# Design review: a minibinder for a Nitrososphaerales VapC toxin

The target was a VapC family toxin from a type II toxin–antitoxin system of Nitrososphaerales, possibly a single domain of the protein.

Target sequence: MEMTSVADTRLLLTLQFPPDDVVKRNIQTFIQKEMADGIILPSIVLSEFLKIAGSRIGVQAVTRTINVLKERGMKVRSIDEVLALEAGKLLIQHTYVPFADALIASFVSTKAAEYVLSDDPHFKILGIKIRWI

Starting 82-residue minibinder: MREKLKEFFVNILGFDAEGVEKSLDNEEKFPPSMRDLYRAIRRGDREELRRALERFLEEAGISAYMRKKLRNELERFIEENL

Here is the predicted structure of the unmutated complex.
């Protein structure tokens, strides 16, 4: 069954900075498998990844990584009005969840994606299905 | 006490600082697993907090790596605050 997913920033950070060789292999295999059904890359995730990774390896290296991921099949998507309003609704009910997580979650709650690729408990608290390595 | 709760929920669990602050006066805004954590911290019960964190992590399906990281942060929190 083909099921589109949406990437959390932790996916990109774990791919770029795996804590050990086991996670390195597992994240690469995981992404390749999920790519078969399509991975949405929200524009907010690009900003967070650039901020965190860019301070460590430079803006140009991060931009190259993003371009490689897009060439491999990740689809960058903007946050439109429907997604923005949905994120706001989630935050009314869960004011303690970070704003970026609500924006990512809105892809699932609006049915643009089936689940978030993350291990962050914030998504489960929002009632959003997650998958991880 | 509020500083301890914010240290746990914001700095360790990564929740939004403003949203956490507004929710601290009404624990019913938190889901049950977060309320368990809140109550354990308020009671100063180290074992209750350890159990509540494990339930929270199991409910969320958290990776082994993240669970190890959060357990280590929990023990530091307990030592410094409880």
């Amino acid at each position: 069954m083909e099921m589109t997913s949406v990437a959390d920033t932790r996916l990109l950070l774990t791919l770029q900075f795996p804590p050990d060789d086991v996670v390195k292999r597992n994240i690469q295999t995981f992404i390749q498998k999920e790519m078969a059904d399509g991975i949405i890359l929200p524009s907010i995730v690009l900003s967070e990844f650039l901020k965190i990774a860019g301070s460590r390896i430079g803006v140009q290296a991060v931009t190259r990584t993003i371009n490689v991921l897009k060439e491999r099949g990740m689809k960058v998507r903007s946050i439109d009005e429907v997604l923005a309003l949905e994120a706001g609704k989630l935050l009314i009910q869960h004011t303690y969840v970070p704003f970026a997580d609500a924006l990512i979650a809105s892809f699932v709650s609006t049915k643009a994606a089936e689940y978030v690729l993350s291990d962050d408990p914030h998504f489960k608290i929002l009632g959003i299905k997650i998958r991880w390595i | 006490m509020r500083e301890k709760l914010k240290e746990f929920f914001v700095n360790i669990l990564g929740f939004d600082a403003e949203g956490v602050e507004k929710s601290l006066d009404n624990e019913e805004k938190f889901p049950p697993s977060m309320r368990d954590l809140y109550r354990a911290i308020r009671r100063g019960d180290r074992e209750e907090l350890r159990r509540a964190l494990e339930r929270f992590l199991e409910e969320a399906g958290i990776s082994a790596y993240m669970r190890k990281k959060l357990r280590n942060e929990l023990e530091r929190f307990i030592e410094e605050n409880l």

The site spanned the target loop bearing T95 and Y96 and a loop-and-helix stretch from D119 to I125, along with P19. It offered rings and aliphatic surface for packing, interspersed with hydrogen-bonding groups. Every structure and binding effect described here was predicted by computation, not measured.

Each candidate was made from the baseline, meaning the best design up to that point, and compared with it. Edits always name binder residues.

## The loop around binder position 15

The first candidate was F15T+I62N. Binder F15 had nestled against target Y96, H122 and I125, and binder I62, in another loop, against target P121. Following these edits, the complex showed severely impaired predicted binding. The binder could not be placed reliably, probably because two hydrophobic contacts had been handed to small polar side chains.

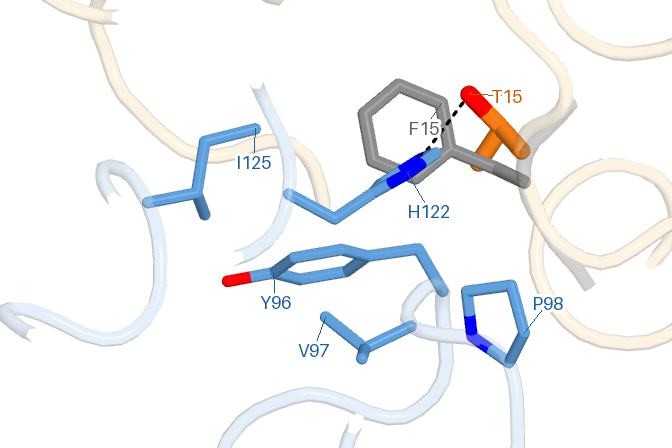
F15T is shown near target Y96, H122 and I125, with the old side chain gray, the new one orange and target residues blue. The close-ups each come from a single predicted structure, whose polar contacts are dashed; some don't hold up in repeat predictions, and the text doesn't count them.

F15V+A60R changed the same phenylalanine along with A60, which lay on binder helix 4 against target P121 and K124. The predicted outcome, relative to the baseline, was a large loss, with no dependable binding mode. Valine may have lacked the ring's reach, or arginine may have been repelled by target K124.

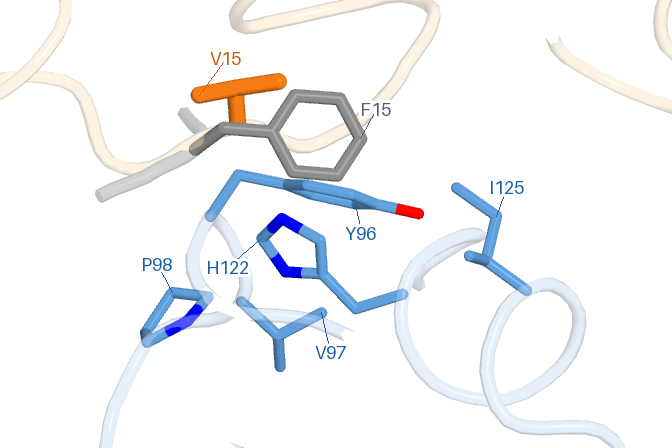
F15V is shown near target Y96, H122 and I125.

G14A+D16I altered the residues flanking binder F15. G14 had grazed target P98 and H122, while D16 had rested against target Y96 and shared a backbone-to-backbone hydrogen bond with it. With these edits introduced, binding was predicted to weaken sharply, and the docking became uncertain. A backbone bond needs no particular side chain, but removing glycine or adding a branched residue could have distorted the loop presenting it.

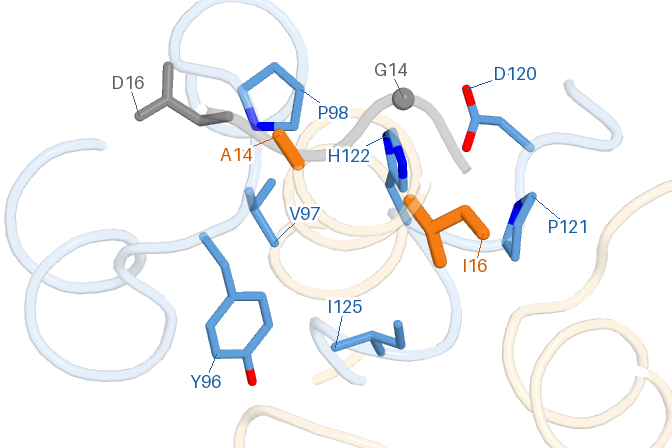
G14A+D16I is overlaid on the earlier pose near target Y96, P98 and H122.

F15N+G19I replaced the ring that met target Y96, H122 and I125, plus a helix 2 glycine that skimmed target T95 and Y96. Following the pair, modelled binding was badly impaired and no clear pose emerged. The loss of the ring, shared with the first two candidates, was a plausible cause, although it was never tested alone.

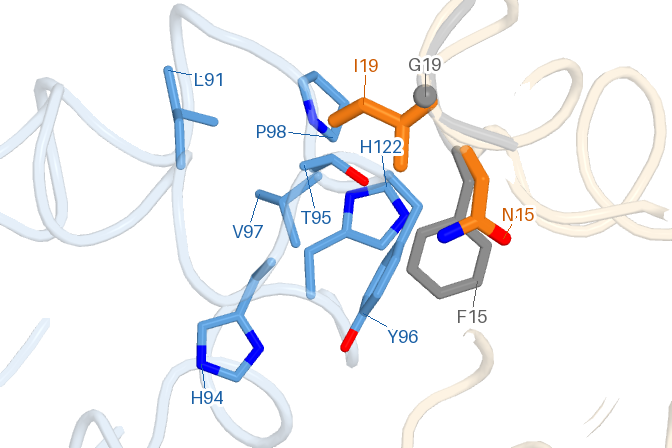
F15N+G19I is overlaid on the earlier pose near target T95, Y96 and H122.

## The junction of binder helices 4 and 5

I62G+Y65S trimmed the binder side chains that met target P121 and P19, respectively. Against the baseline, the computed outcome was a wash, and the edits were not kept. G62 only brushed target D119, S65 had no stable partner, and binder M34 lost its contact with target I125. Neither original side chain appeared essential.

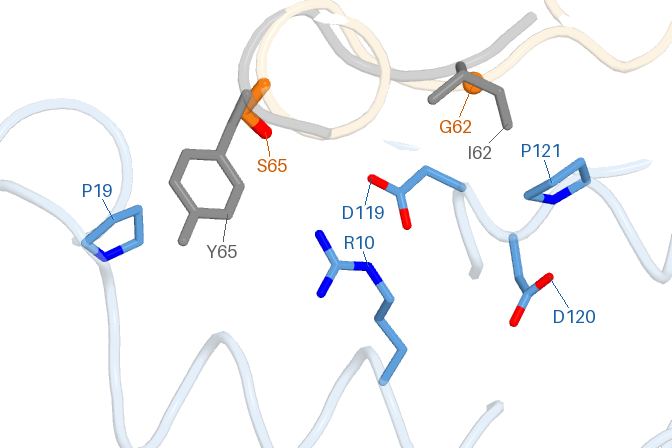
I62G+Y65S is shown near target P19, D119 and P121.

F56L+S63F changed a helix 4 ring that lay against target P121 and I125, and a loop serine hydrogen-bonded to target D119. With both introduced, binding was expected to weaken greatly. No trustworthy pose remained. Leucine may have underfilled the space beside the target helix, and phenylalanine could not replace the serine's hydroxyl.

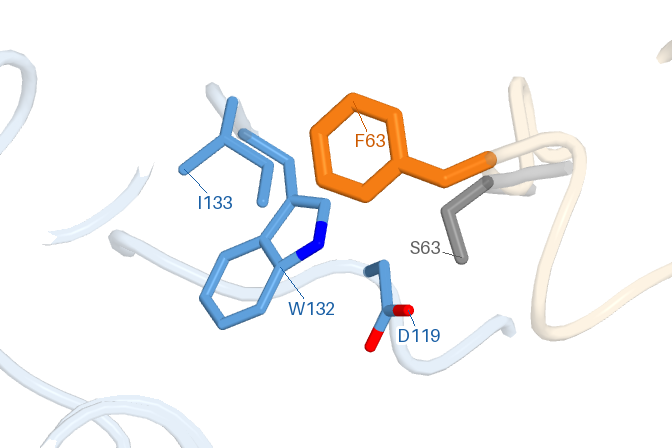
S63F is overlaid on the earlier pose near target D119, W132 and I133.

In K29M+Y65L, the binder's loop lysine had been in marginal contact with target Y96, and its tyrosine had leaned on target P19. Following the edits, the complex showed essentially unchanged predicted binding, so the starting design remained the baseline. M29 lightly touched target T95 and Y96, as L65 did target P19 and V23. Such glancing contacts probably contributed little.

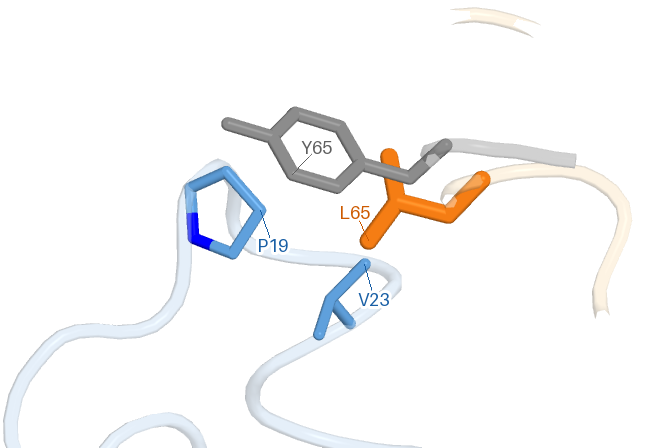
Y65L is shown near target P19 and V23.

I62G+S63Y replaced the isoleucine beside target P121 and the serine bonded to target D119. The predicted outcome was a gain, and this candidate became the baseline. G62 made no lasting contact, but Y63 lay against target D119, I130, R131 and W132. Elsewhere, binder F15 traded target I125 for V97, binder P31 reached target I125, and binder A60 lost target K124.

The tyrosine's broad footprint was the likeliest explanation, since I62G had brought no gain alongside Y65S. Glycine may still have helped the loop position the ring. The earlier phenylalanine at 63 had come with F56L, so the comparison could not establish a need for the hydroxyl.

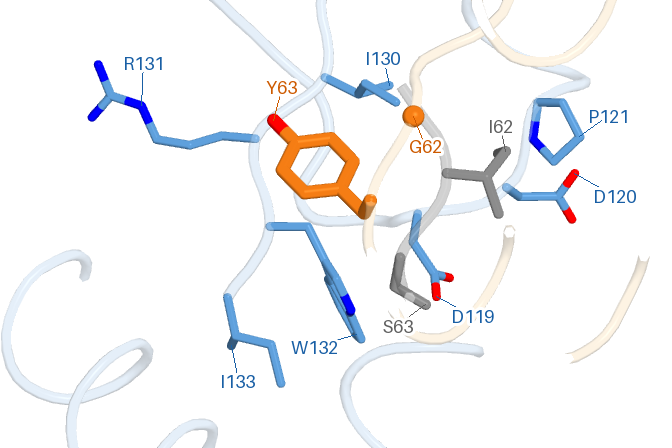
I62G+S63Y is shown near target D119, I130, R131 and W132.

## The faces meeting target Y96 and P121

G19Q+A60F enlarged two small helical residues of the binder. G19 had scarcely reached target T95 and Y96, and A60 now rested only on target P121. With these edits introduced, binding was predicted to improve greatly, and both were carried into the baseline.

Q19 settled against target T95 and Y96, while F60 covered target P121, K124 and I125. Target Y96 also gained packing from binder V20 and a hydrogen bond from binder S23, but lost packing from binder D16. Binder F15 returned from target V97 to I125, which binder P31 released. Both larger side chains plausibly filled unused space, though their shares of the gain could not be separated.

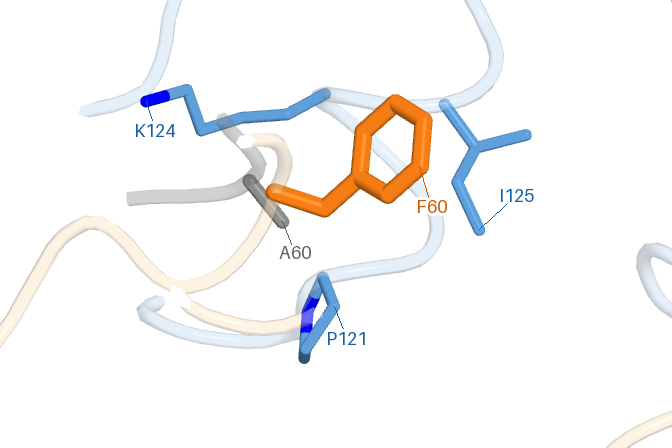
A60F is shown near target P121, K124 and I125.

F60V+M66Y replaced that ring over target P121, K124 and I125, and a helix 5 methionine lying against target R10, D119 and P121. Following the edits, predicted binding was heavily impaired, and the binder had no settled position. Valine probably covered too little surface, while a rigid tyrosine may not have fitted where flexible methionine had.

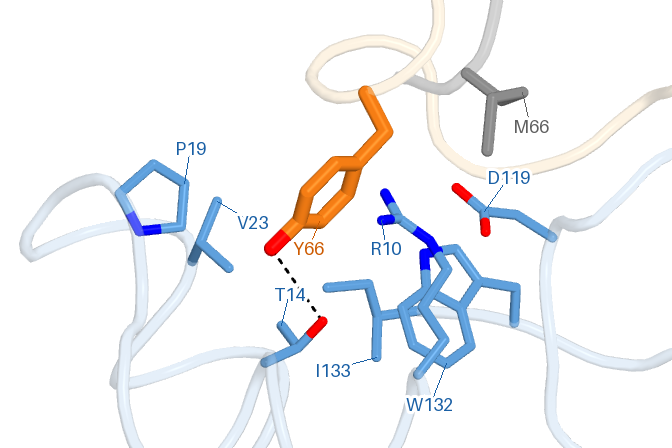
M66Y is shown near target R10, P19 and D119.

M34R+Y65F changed a helix 3 contact with target Y96 and a helix 5 contact with target R10 and P19. The computed outcome was a large loss against the baseline, without a credible docked arrangement. Position 65 had tolerated greater changes in the starting design, so placing a charge in the packing around target Y96 seemed the likelier cause.

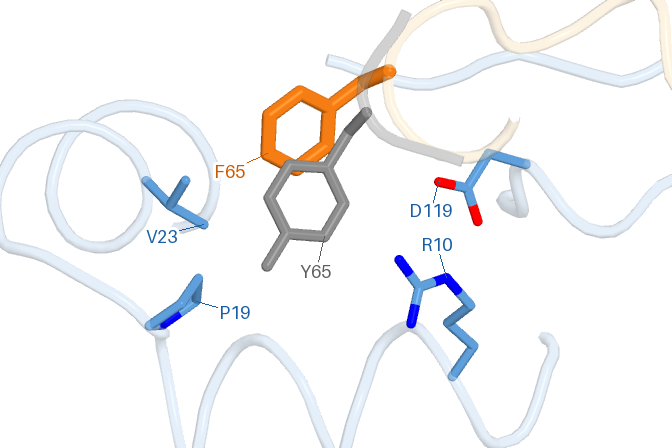
Y65F is overlaid on the earlier pose near target R10 and P19.

## Binder helix 2 and its flanking loops

Q19V+F30Y edited two binder neighbours of target Y96, of which Q19 also met target T95. With the pair introduced, binding was predicted to fall steeply, and the pose was unresolved. Valine is shorter than glutamine and less suited to a helix, and the added hydroxyl at 30 may have lacked room or a partner.

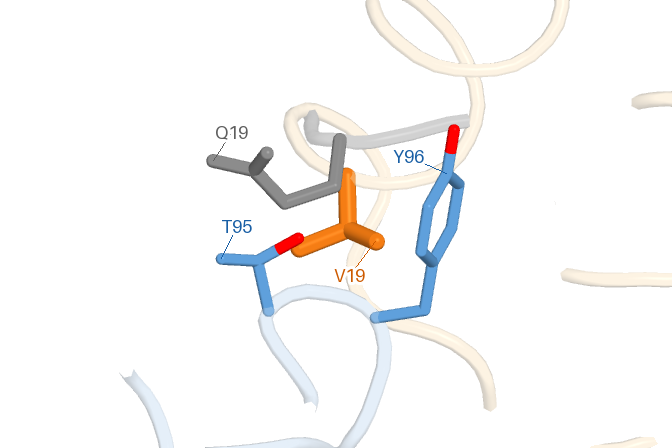
Q19V is overlaid on the earlier pose near target T95 and Y96.

D16Y+S23I replaced two binder residues hydrogen-bonded to target Y96, D16 through its backbone. Following these edits, modelled binding was far poorer and no reliable complex formed. Isoleucine could not reproduce a hydroxyl's bond, and either bulkier residue might have crowded the target loop.

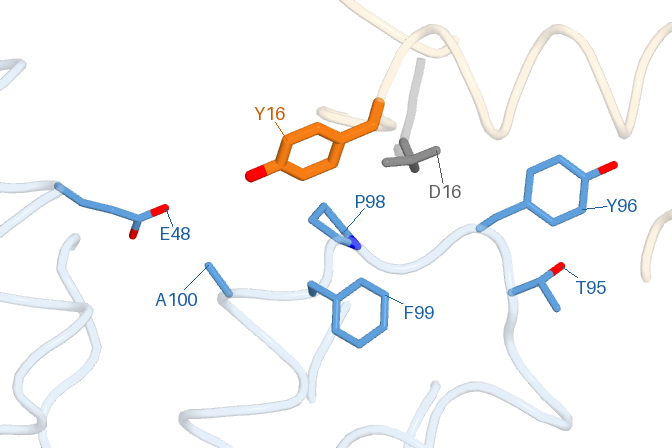
D16Y is overlaid on the earlier pose near target T95, Y96 and P98.

## Around target P121, H122 and Y96

G14P+L70K involved light contacts, from binder G14 to target P98 and H122 and from binder L70, on helix 5, to target P121. The predicted outcome was a large loss, leaving the placement in doubt. Those faint contacts did not explain it. Proline may have strained the loop, or lysine may have disturbed the binder's own packing.

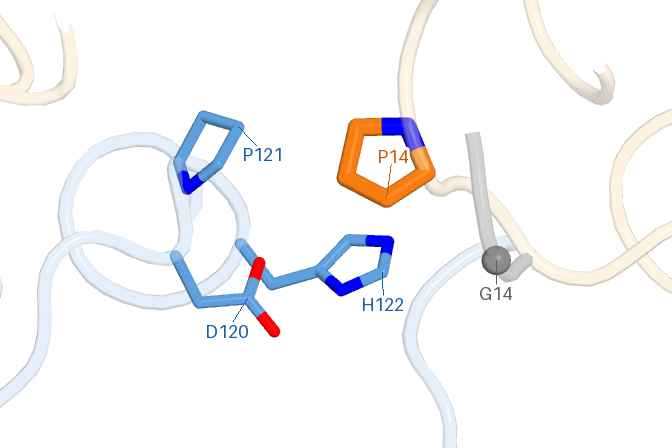
G14P is shown near target D120, P121 and H122.

G14V+F30W enlarged the same glycine and the binder loop ring resting on target Y96. With both introduced, binding was expected to drop far below the baseline's. No convincing pose was found. Every replacement of G14 had accompanied a loss, suggesting that the loop needed glycine's backbone freedom, although tryptophan might also have been too large.

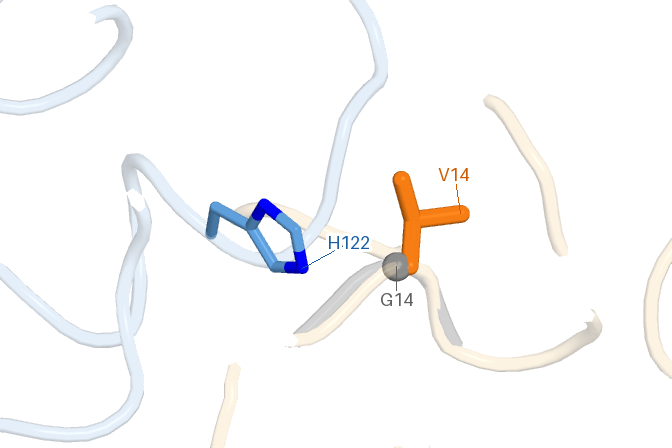
G14V is overlaid on the earlier pose near target H122.

F60Q+Y65L removed the binder rings facing target P121, K124 and I125, and target R10 and P19, respectively. Following the edits, the complex showed greatly impaired predicted binding and an ill-defined geometry. Y65L had earlier appeared in a neutral pair, which pointed to the lost hydrophobic cover at 60.

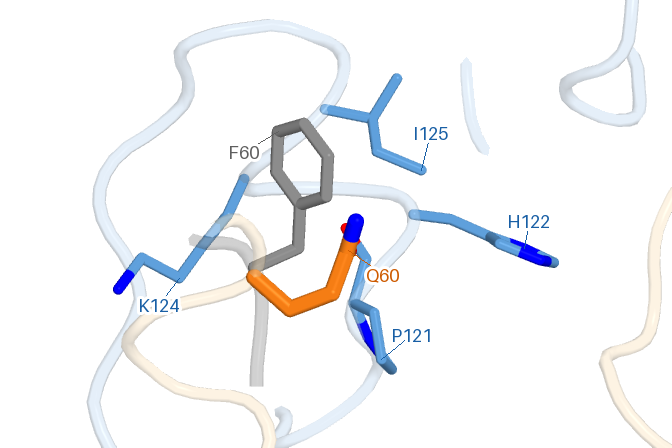
F60Q is overlaid on the earlier pose near target P121, K124 and I125.

P31E+L70E put glutamates where the binder had only grazed target Y96 and P121, respectively. Compared with the baseline, the predicted outcome was a large loss, with no secure pose. The contacts offered little explanation, but losing a loop-stiffening proline or charging a hydrophobic helix position could have unsettled the fold.

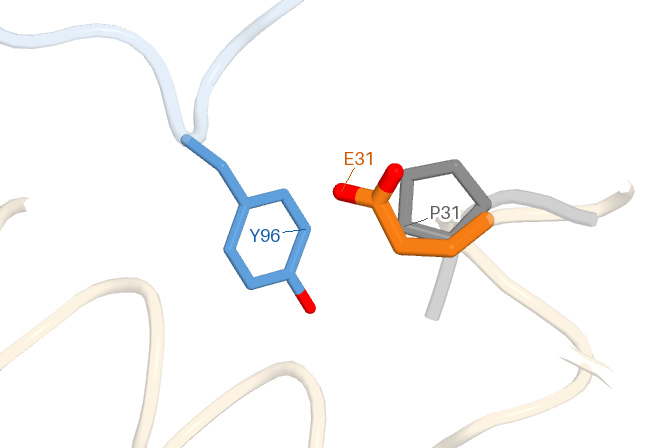
P31E is overlaid on the earlier pose near target Y96.

## The whole interface

The best design carried G19Q+A60F+I62G+S63Y. It was predicted to bind far better than the start, and its interface was modelled with confidence.

Final sequence: MREKLKEFFVNILGFDAEQVEKSLDNEEKFPPSMRDLYRAIRRGDREELRRALERFLEEFGGYAYMRKKLRNELERFIEENL

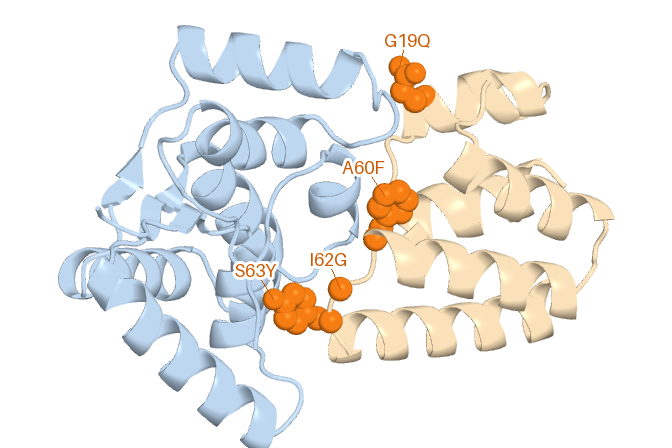
The final complex is shown with the target pale blue, the binder pale orange and the side chains that differ from the start as orange spheres.

The predictions favored surrounding target Y96 with hydrophobic binder side chains (F15, V20, F30 and M34), supported by a long glutamine at 19, a hydrogen-bonding serine at 23 and backbone bonds at 16 and 29. On the target helix from P121 to I125, they favored aromatic cover from binder F15, F56 and F60, with a backbone hydrogen bond between binder L13 and target H122. A tyrosine at binder 63, following glycine, extended the interface to target I130–W132 and hydrogen-bonded to the W132 backbone, while flexible binder M66 met target R10, D119 and P121. Binder position 65 looked permissive, at least in the starting design.

The predictions disfavored shrinking the binder rings at 15, 56 or 60, replacing G14, enlarging F30, and putting charge at 31, 34, 60 or 70. Because all edits came in pairs, each of these single-position preferences remained an inference.